The target is a YggT family protein from Bacillales.

Target sequence: MGSTILQFGQYIFDVYYWLILIAIFGSWFPQFQSSKVGVWVYKLVEPYLNLFRRFIPPLGAIDFSPIIALFAFRFLRGFALEGLRQSLNMIGA

Starting antibody Fv, with heavy (H:) and light (L:) chains each numbered sequentially: VH: QVQLQQSGAELVRPGTSVKMSCKAAGYFFLKYDIGWIKQRPGHGLEWIGDINPLYGATNYNEKFKVKATLTADTSSVTAYMQLSSLTSEDSAIYYCTRGYYGIIDYWGQGTLVTVSA VL: DIVMTQSPSSLAMSVGQKVTLSCKSSQSVVHSGFGTNVLAWYQQKPGQSPKMLVYFISLRYSGVPDRFIGSGSGTDFTLTISSVQAEDLADYFCQQANDDTTTFGAGTKLELK

Modelled complex:
């Protein structure tokens, strides 16, 4: 039970990581940006990416905030899954 | 290159409405808000409102809430502003702008609206 | 609710002179998204749309000459043109933004003698 829940947690984080990558690379393709699929991808990832925009303003400089967001997501994934593992252990799952 | 191409000048009669467009190019349209600014001689720059094209969320200046309606079409990469119940006070140049958290880095060329009887 | 007061309303000067334009806000406002004060300066030449000069109080926008220097803190902000050129004839506007509203100053008109 607990390992299955943990595997689903890992899967959810990995899917979201792929959505972030698709959004970052999709921003180079205007057809994707204006498509219905593209708009939905950006709607899903925008809440997370928005957390990092205060660090690097987009005006006149290369915006490294998506790279920072990707790196931060790896650490968030690790902490969240460890927290999930500990919580499952506490309840005997 | 960032471009905000606005629709052409409008000559309209009082009491009618007008809808102007702002076509964006050269940047990620969904990342930035589109704002609208009114400029009349002697009245400086007045912020009308802005729209988030990704979610369609709008934020209006109280002064213009009844006057202006902002929309955006992600498929055509175009923002629109409609002004209703036009009066001579609405004769102005209207700019669309690209904004990011209040930072306005690009301005369209402006749309002149002339309201005359 | 935020009022931006610019001074002077107009100024005449000779090429090469140093100019200081003042912008005061009625209250200090921090933009929650950036956690800092969003104050910008715009230049509008006759018959043209405004162009950004400075943002975040003191950062010059790409392509803006070094002679444009933004400074200030709290509620008092300045734009200094260290050596005015003929092409600097324009109206200058300051702008403050918070989460809800954007407010412009009334502008300062810069003229050549």
């Amino acid at each position: 039970m607990g390992s299955t829940i943990l595997q689903f947690g890992q899967y959810i984080f990995d899917v979201y990581y792929w959505l972030i990558l698709i959004a970052i690379f999709g921003s180079w393709f205007p057809q994707f940006q204006s498509s219905k699929v593209g708009v939905w991808v950006y709607k899903l990832v925008e809440p997370y990416l928005n957390l990092f925009r205060r660090f690097i303003p987009p005006l006149g400089a290369i915006d490294f905030s998506p790279i920072i967001a990707l790196f931060a997501f790896r650490f968030l994934r690790g902490f969240a899954l460890e927290g999930l593992r500990q919580s499952l252990n506490m309840i005997g799952a | 290159q960032v471009q905000l191409q606005q629709s052409g000048a409008e000559l309209v009669r009082p009491g009618t409405s007008v809808k102007m467009s702002c076509k964006a190019a050269g940047y990620f349209f969904l990342k930035y808000d589109i704002g609208w600014i009114k400029q009349r001689p002697g009245h400086g720059l007045e912020w009308i409102g802005d729209i988030n094209p990704l979610y369609g969320a709008t934020n209006y200046n109280e002064k213009f809430k009844v006057k202006a309606t902002l929309t955006a079409d992600t498929s055509s990469v175009t923002a629109y502003m409609q002004l209703s119940s036009l009066t001579s006070e609405d004769s102005a140049i209207y700019y669309c702008t690209r904004g990011y958290y209040g930072i306005i880095d690009y301005w369209g060329q402006g749309t002149l609206v002339t309201v005359s009887a | 609710d935020i009022v931006m007061t610019q001074s002077p309303s107009s100024l005449a000067m000779s090429v090469g002179q140093k100019v200081t334009l003042s912008c005061k806000s009625s209250q200090s406002v921090v933009h929650s998204g950036f956690g800092t004060n969003v104050l910008a300066w715009y230049q509008q030449k006759p018959g043209q749309s405004p162009k950004m000069l400075v943002y975040f109080i003191s950062l010059r926008y790409s392509g803006v000459p070094d002679r444009f220097i933004g400074s200030g803190s709290g509620t008092d902000f300045t734009l200094t043109i260290s050596s005015v050129q003929a092409e600097d004839l324009a109206d200058y506007f300051c702008q403050q933004a918070n989460d809800d509203t954007t407010t412009f100053g009334a502008g300062t008109k810069l003229e050549l003698k």

All structures and binding outcomes here are computational predictions, and none has been measured.

## Mutant 1: L:F34L

Should L:F34L be adopted, the target is predicted to be held about as tightly as before. L:F34, in CDR-L1, only grazes target R54, and leucine does likewise. Although H:I103 loses its contact with target L59, the ring seems to contribute little in this design. The starting design remains the parent.

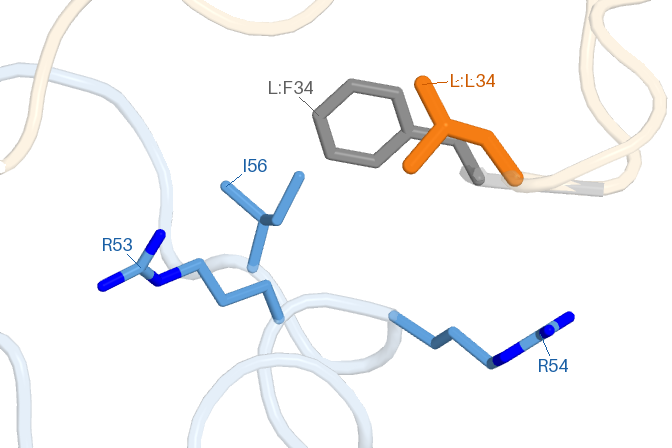
L:F34L near target R53, R54 and I56, with the old side chain gray, the new one orange and the target's residues blue. These views use one predicted model apiece and draw its polar contacts as dashes; a bond that most other predictions lack is treated as absent in the text.

## Mutant 2: L:Y55H

Against the target, L:Y55H makes for a worse binder in the model. The framework residue L:Y55 packs against target L59 and hydrogen-bonds to its backbone. The histidine mutant cannot be placed reliably, but a shorter, more polar ring would plausibly serve both roles less well. The mutation is discarded.

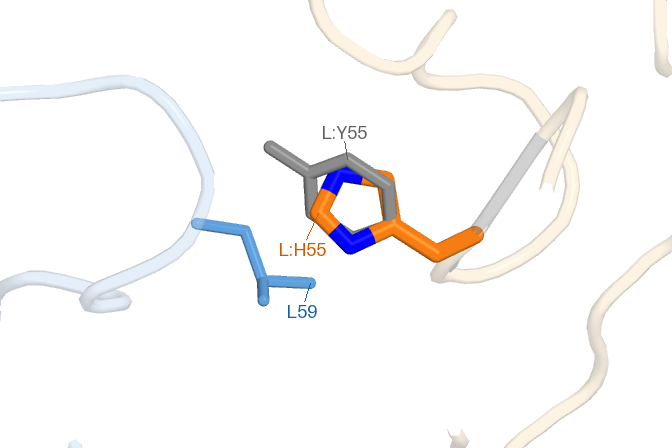
L:Y55H laid onto the parent's pose, beside target L59.

## Mutant 3: H:F28V and L:G33N

With H:F28V and L:G33N together, affinity is estimated to be higher than the parent's. In CDR-H1, the smaller valine meets the same target residues as the phenylalanine: S27, Q33 and Y42. In CDR-L1, where glycine merely brushes target R54, L:N33 hydrogen-bonds to it through its own backbone.

Elsewhere, H:Y32 gains a hydrogen bond to the backbone of target P58, L:F34 meets target P57 and L:Y61 meets target G60, while H:Y55 loses its packing with target E46. The gain cannot be assigned to either mutation alone. Both are carried into the new parent.

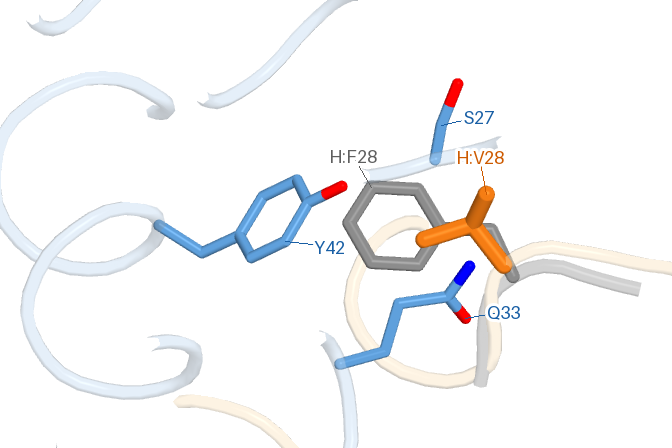
H:F28V with target S27, Q33 and Y42.

## Mutant 4: L:N33Y

Predicted binding after L:N33Y is much stronger. Tyrosine retains the backbone hydrogen bond to target R54, lies against that residue, and uses its side chain to hydrogen-bond to the backbone of target N50 and R54. A long aromatic side chain with a polar tip probably suits this helical site because it offers both reach and a flat packing surface. In addition, H:R98 bonds to the backbone of target G60, and L:Y61 regains contact with target L59. This mutant becomes the parent.

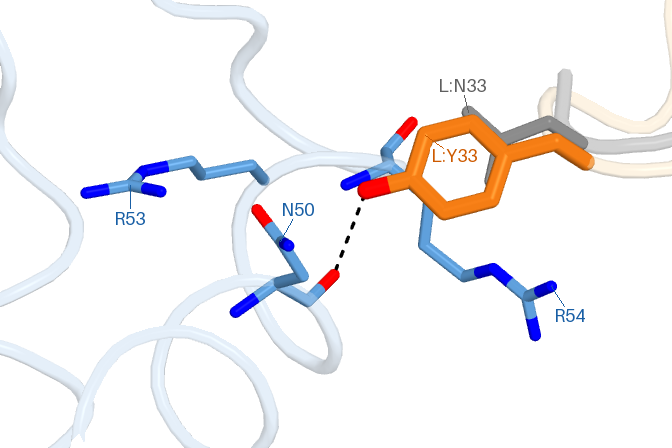
L:N33Y with target N50, R53 and R54.

## Mutant 5: H:L54F

Once H:L54F is made, the binder is expected to grip the target far more loosely than the parent does. H:L54, in CDR-H2, rests against a target helix at Y42, K43 and E46. No dependable pose emerges for the mutant, so crowding by the larger, rigid ring is only a possible explanation. Leucine stays.

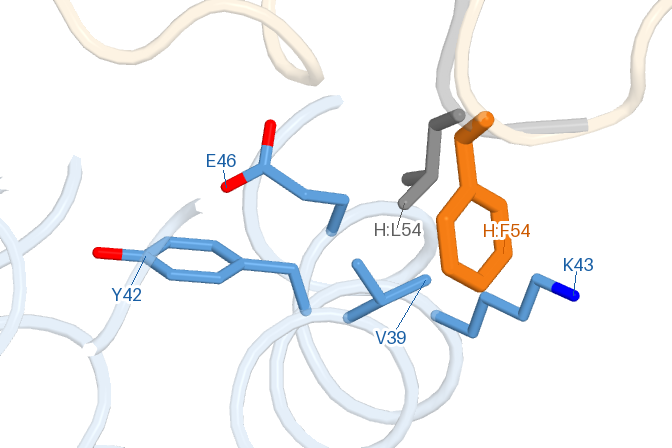
H:L54F superimposed on the parent's pose, with target V39, Y42, K43 and E46.

## Mutant 6: H:L30I

H:L30I greatly weakens modelled binding. Leucine at this CDR-H1 position contacts target V39 and Y42, whereas isoleucine contacts Y42 and E46. H:V28 also loses target Y42, and H:R98 loses its bond to target G60. Since these side chains are isomers, shape is the likely cause: branching nearer the backbone may prevent the same fit along the helix. The parent is retained.

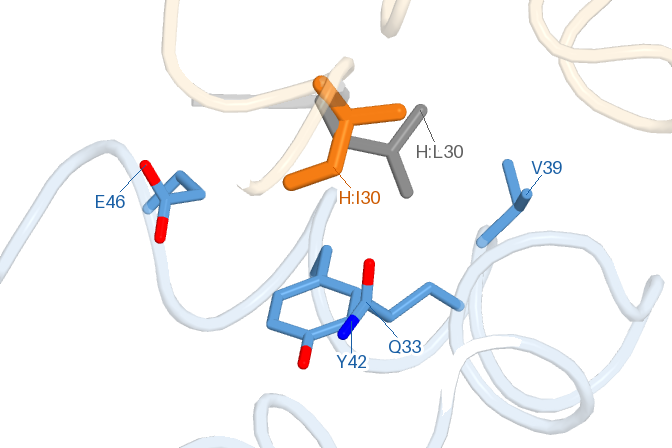
H:L30I among target Q33, V39, Y42 and E46.

## Mutant 7: H:Y100L

Should H:Y100L be adopted, the target is predicted to be held much more weakly. In the parent, this CDR-H3 tyrosine hydrogen-bonds to target N50 and packs against R53 and P58. Leucine keeps only the R53 contact.

H:Y101 picks up a bond to target N50, but the salt bridge from H:K31 to target D63 disappears, as do the packing of H:Y32 on target P58 and the bond from H:D105 to target G60. The tyrosine appears to brace its neighbours as well as making its own contacts, and it is kept.

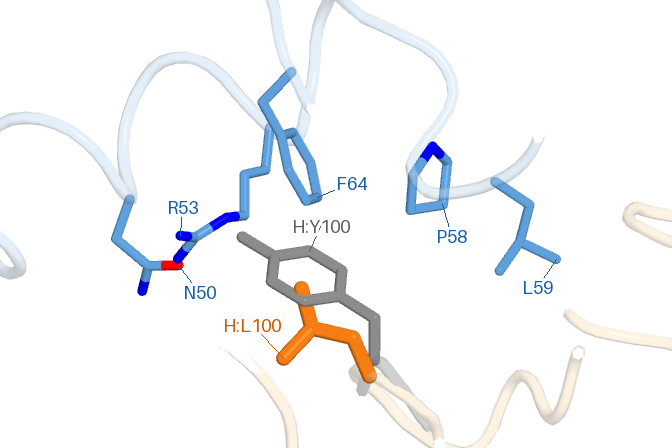
H:Y100L with target N50, R53, P58, L59 and F64.

## Mutant 8: L:S32R

Against the target, L:S32R makes for an essentially unchanged binder in the model. This CDR-L1 serine scarcely reaches target R54, and arginine finds no lasting contact. The position seems peripheral enough to accept a large, charged side chain. The parent stays as it is.

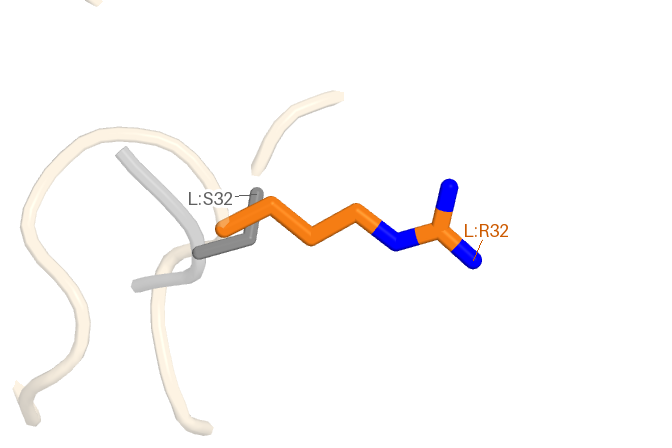
L:S32R, with no target residue close enough to be drawn.

## Mutant 9: L:Y61F

The L:Y61F mutant's affinity is estimated to be close to the parent's. Either ring at this CDR-L2 position packs against target L59 and G60, and in the mutant H:Y106 also settles against G60. The hydroxyl therefore looks dispensable in this parent, but removing it brings no clear benefit, and the mutation is not carried forward.

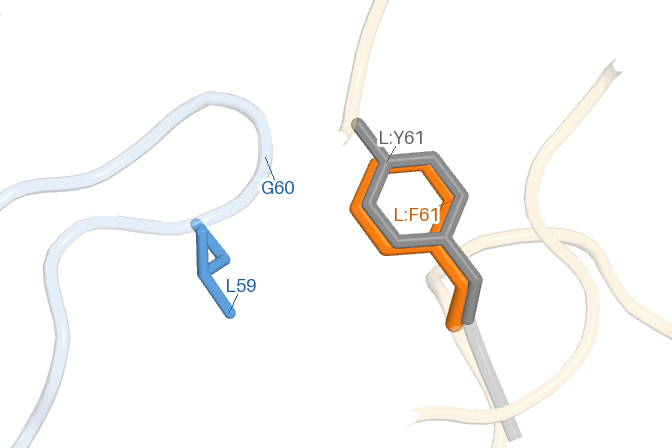
L:Y61F beside target L59 and G60.

## Mutant 10: L:Y33I

Predicted binding after L:Y33I is much weaker. The binder's backbone still bonds to target R54, but isoleucine loses the packing on R54 and cannot form the side-chain hydrogen bonds to target N50 and R54. The H:R98 bond to target G60 and the L:Y61 contact with target L59, both gained with the tyrosine, also vanish. New packing between H:K31 and target R53 does not compensate. Hydrophobic bulk alone appears insufficient, and tyrosine stays.

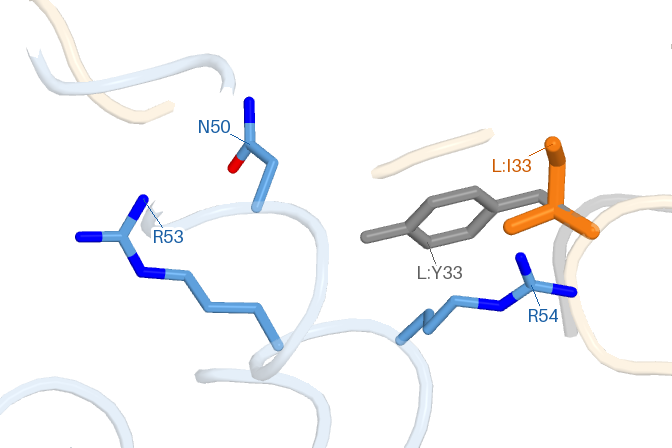
L:Y33I with target N50, R53 and R54.

## Mutant 11: H:Y27R

Once H:Y27R is made, the binder is expected to grip the target far more loosely than the parent does. H:Y27 makes only glancing contact with target Q33, and the mutant has no trustworthy pose, so the contacts do not explain the loss. The ring may help shape CDR-H1 from within. The mutation is discarded.

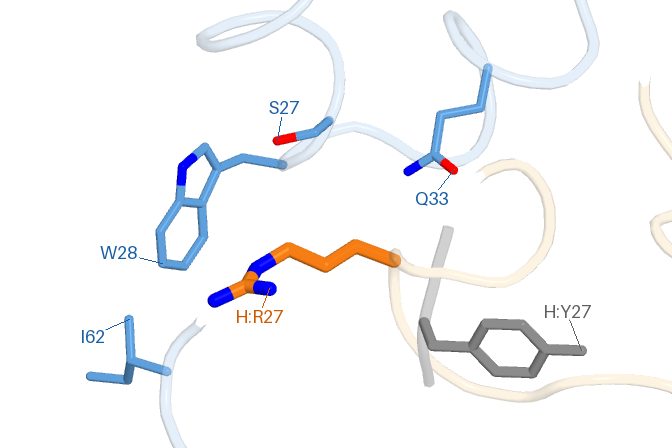
H:Y27R near target S27, W28, Q33 and I62.

## Mutant 12: H:L30E

H:L30E sharply weakens modelled binding. It replaces the leucine lying on target V39 and Y42 with a charged side chain, and the complex can no longer be placed with confidence. A carboxylate would plausibly be unwelcome on this hydrophobic patch. Taken with H:L30I, the result suggests that the site needs both nonpolar character and a particular shape. Leucine is retained.

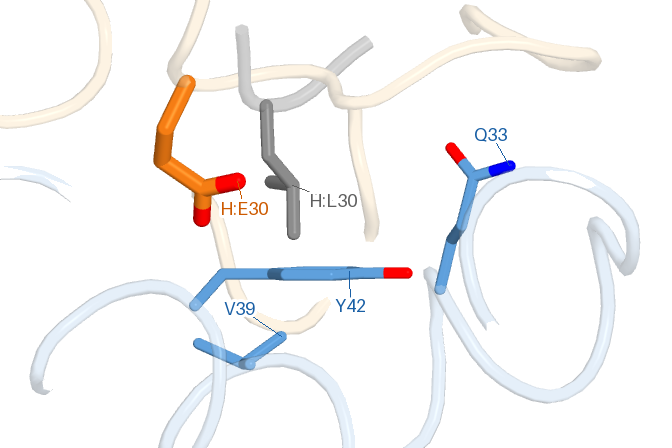
H:L30E near target Q33, V39 and Y42.

## Mutant 13: H:K31M and L:Y33G

Should H:K31M and L:Y33G be adopted together, the target is predicted to be held about as tightly as by the parent. H:K31, in CDR-H1, forms a salt bridge with target D63 but sits near the like charge of R53. Methionine instead packs against target Y42, E46, L49 and R53, and its backbone bonds to R53. L:G33 keeps only its backbone bond to target R54.

Nearby, H:Y55 trades its bond to the backbone of target K43 for hydrogen bonding and packing with E46. H:Y100 gains packing on target N50, and L:F34 loses target P57. Gains and losses may cancel, but this mutant alone cannot separate them. The parent is unchanged.

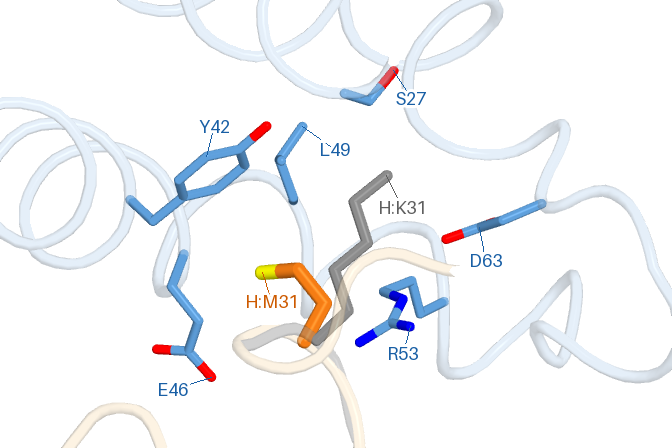
H:K31M with target S27, Y42, E46, L49, R53 and D63.

## Mutant 14: H:D105S

Against the target, H:D105S makes for a worse binder in the model. This CDR-H3 aspartate packs against target L59 and hydrogen-bonds to the backbone of G60. Serine keeps the packing but bonds to the L59 backbone instead. L:Y61 shifts too, gaining a bond to that backbone and losing contact with target G60. Aspartate may hold this target loop in a more favorable position, and it stays.

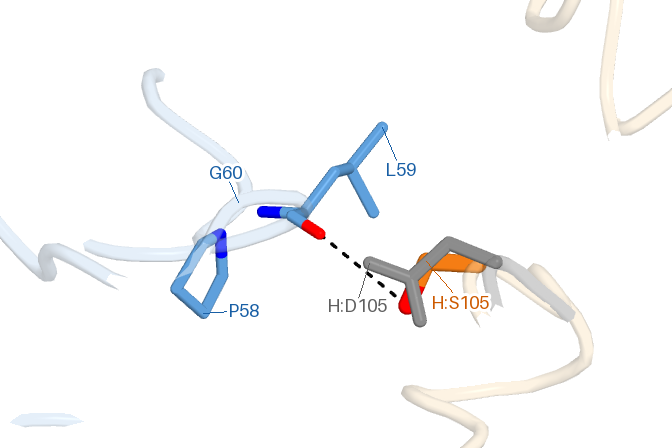
H:D105S beside target P58, L59 and G60.

## Mutant 15: H:Y100K

The H:Y100K mutant's affinity is estimated to be far below the parent's. Lysine only skims target N50, giving up the tyrosine's hydrogen bond there and its packing on R53 and P58. The H:K31 salt bridge and the bonds from H:R98 and H:D105 to target G60 are lost too. Positive charge near target R53 may hurt, but neutral leucine also fares poorly, so loss of the ring and its hydroxyl is the simpler explanation. The mutation is discarded.

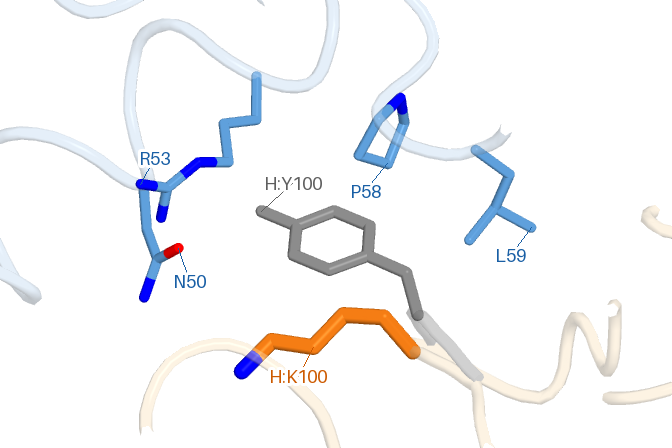
H:Y100K with target N50, R53, P58 and L59.

## Mutant 16: H:Y106T

Predicted binding after H:Y106T is about the same. This CDR-H3 tyrosine lies just within reach of target G60, and the shorter threonine makes no persistent contact. So marginal an interaction seems to cost little when removed. The parent is retained.

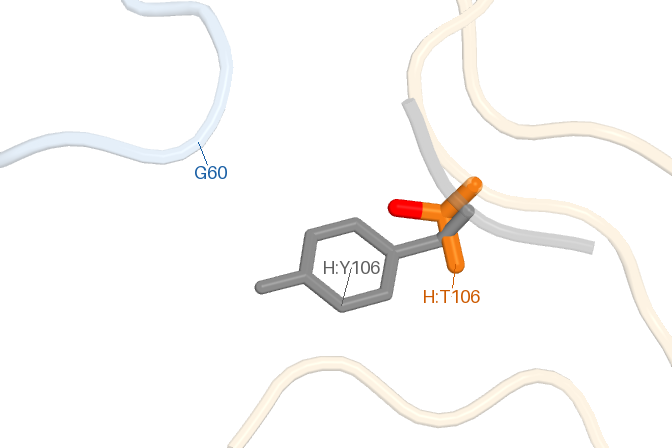
H:Y106T near target G60.

## Mutant 17: H:K31M

Once H:K31M is made on its own, the binder is expected to grip the target more tightly than the parent does. The salt bridge to target D63 again gives way to packing against Y42, E46, L49 and R53, with a backbone bond to R53. H:Y55 again switches its hydrogen bond from target K43 to E46, where it also packs. H:Y106 gains contact with target G60, while L:Y61 loses L59.

A flexible, neutral side chain probably fills this site better while relieving repulsion from target R53. The result also suggests that removing L:Y33 masks this benefit in mutant 13. H:K31M is carried forward.

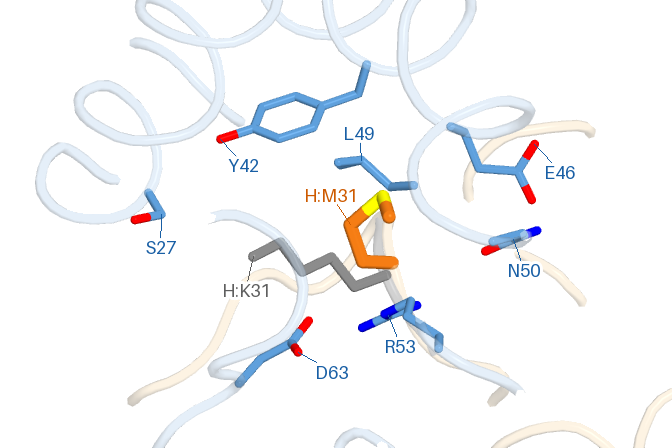
H:K31M among target S27, Y42, E46, L49, N50, R53 and D63.

## What the predictions favor

Mutant 17 is the best design overall. It differs from the start by H:F28V, H:K31M and L:G33Y, has a confidently modelled interface, and is predicted to bind far more strongly.

Its sequences are: VH: QVQLQQSGAELVRPGTSVKMSCKAAGYVFLMYDIGWIKQRPGHGLEWIGDINPLYGATNYNEKFKVKATLTADTSSVTAYMQLSSLTSEDSAIYYCTRGYYGIIDYWGQGTLVTVSA VL: DIVMTQSPSSLAMSVGQKVTLSCKSSQSVVHSYFGTNVLAWYQQKPGQSPKMLVYFISLRYSGVPDRFIGSGSGTDFTLTISSVQAEDLADYFCQQANDDTTTFGAGTKLELK

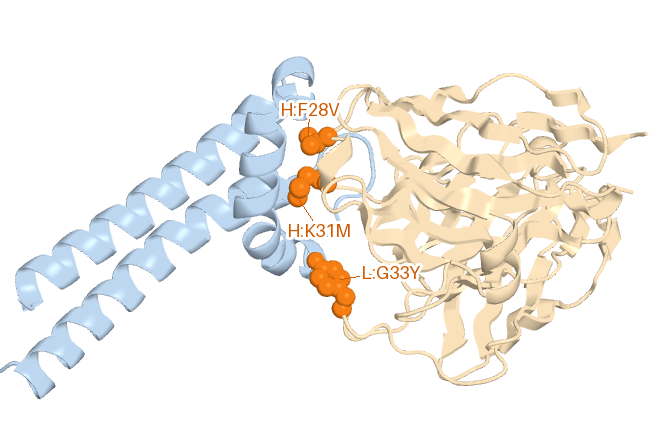
The final complex, with the target pale blue, the binder pale orange and side chains that differ from the start as orange spheres.

Along the helical surface from target V39 to R53, the predictions favor well-fitted nonpolar side chains: leucine at H:30 and H:54, and methionine at H:31, even at the cost of a salt bridge. Valine is accommodated at H:28, though its own contribution is unresolved.

Around target N50, R53 and R54, they favor tyrosine at H:100 and L:33, where a ring supplies packing and a hydroxyl supplies hydrogen bonds. At the target loop from P57 to G60, they favor tyrosine at L:55 and aspartate at H:105, while either tyrosine or phenylalanine serves at L:61. L:32, L:34 and H:106 tolerate the replacements tried.

The changes to avoid are isoleucine or glutamate at H:30, phenylalanine at H:54, non-aromatic replacements at H:100 or L:33, histidine at L:55 and serine at H:105. Arginine at H:27 is also disfavored, even though the tyrosine it replaces hardly meets the target.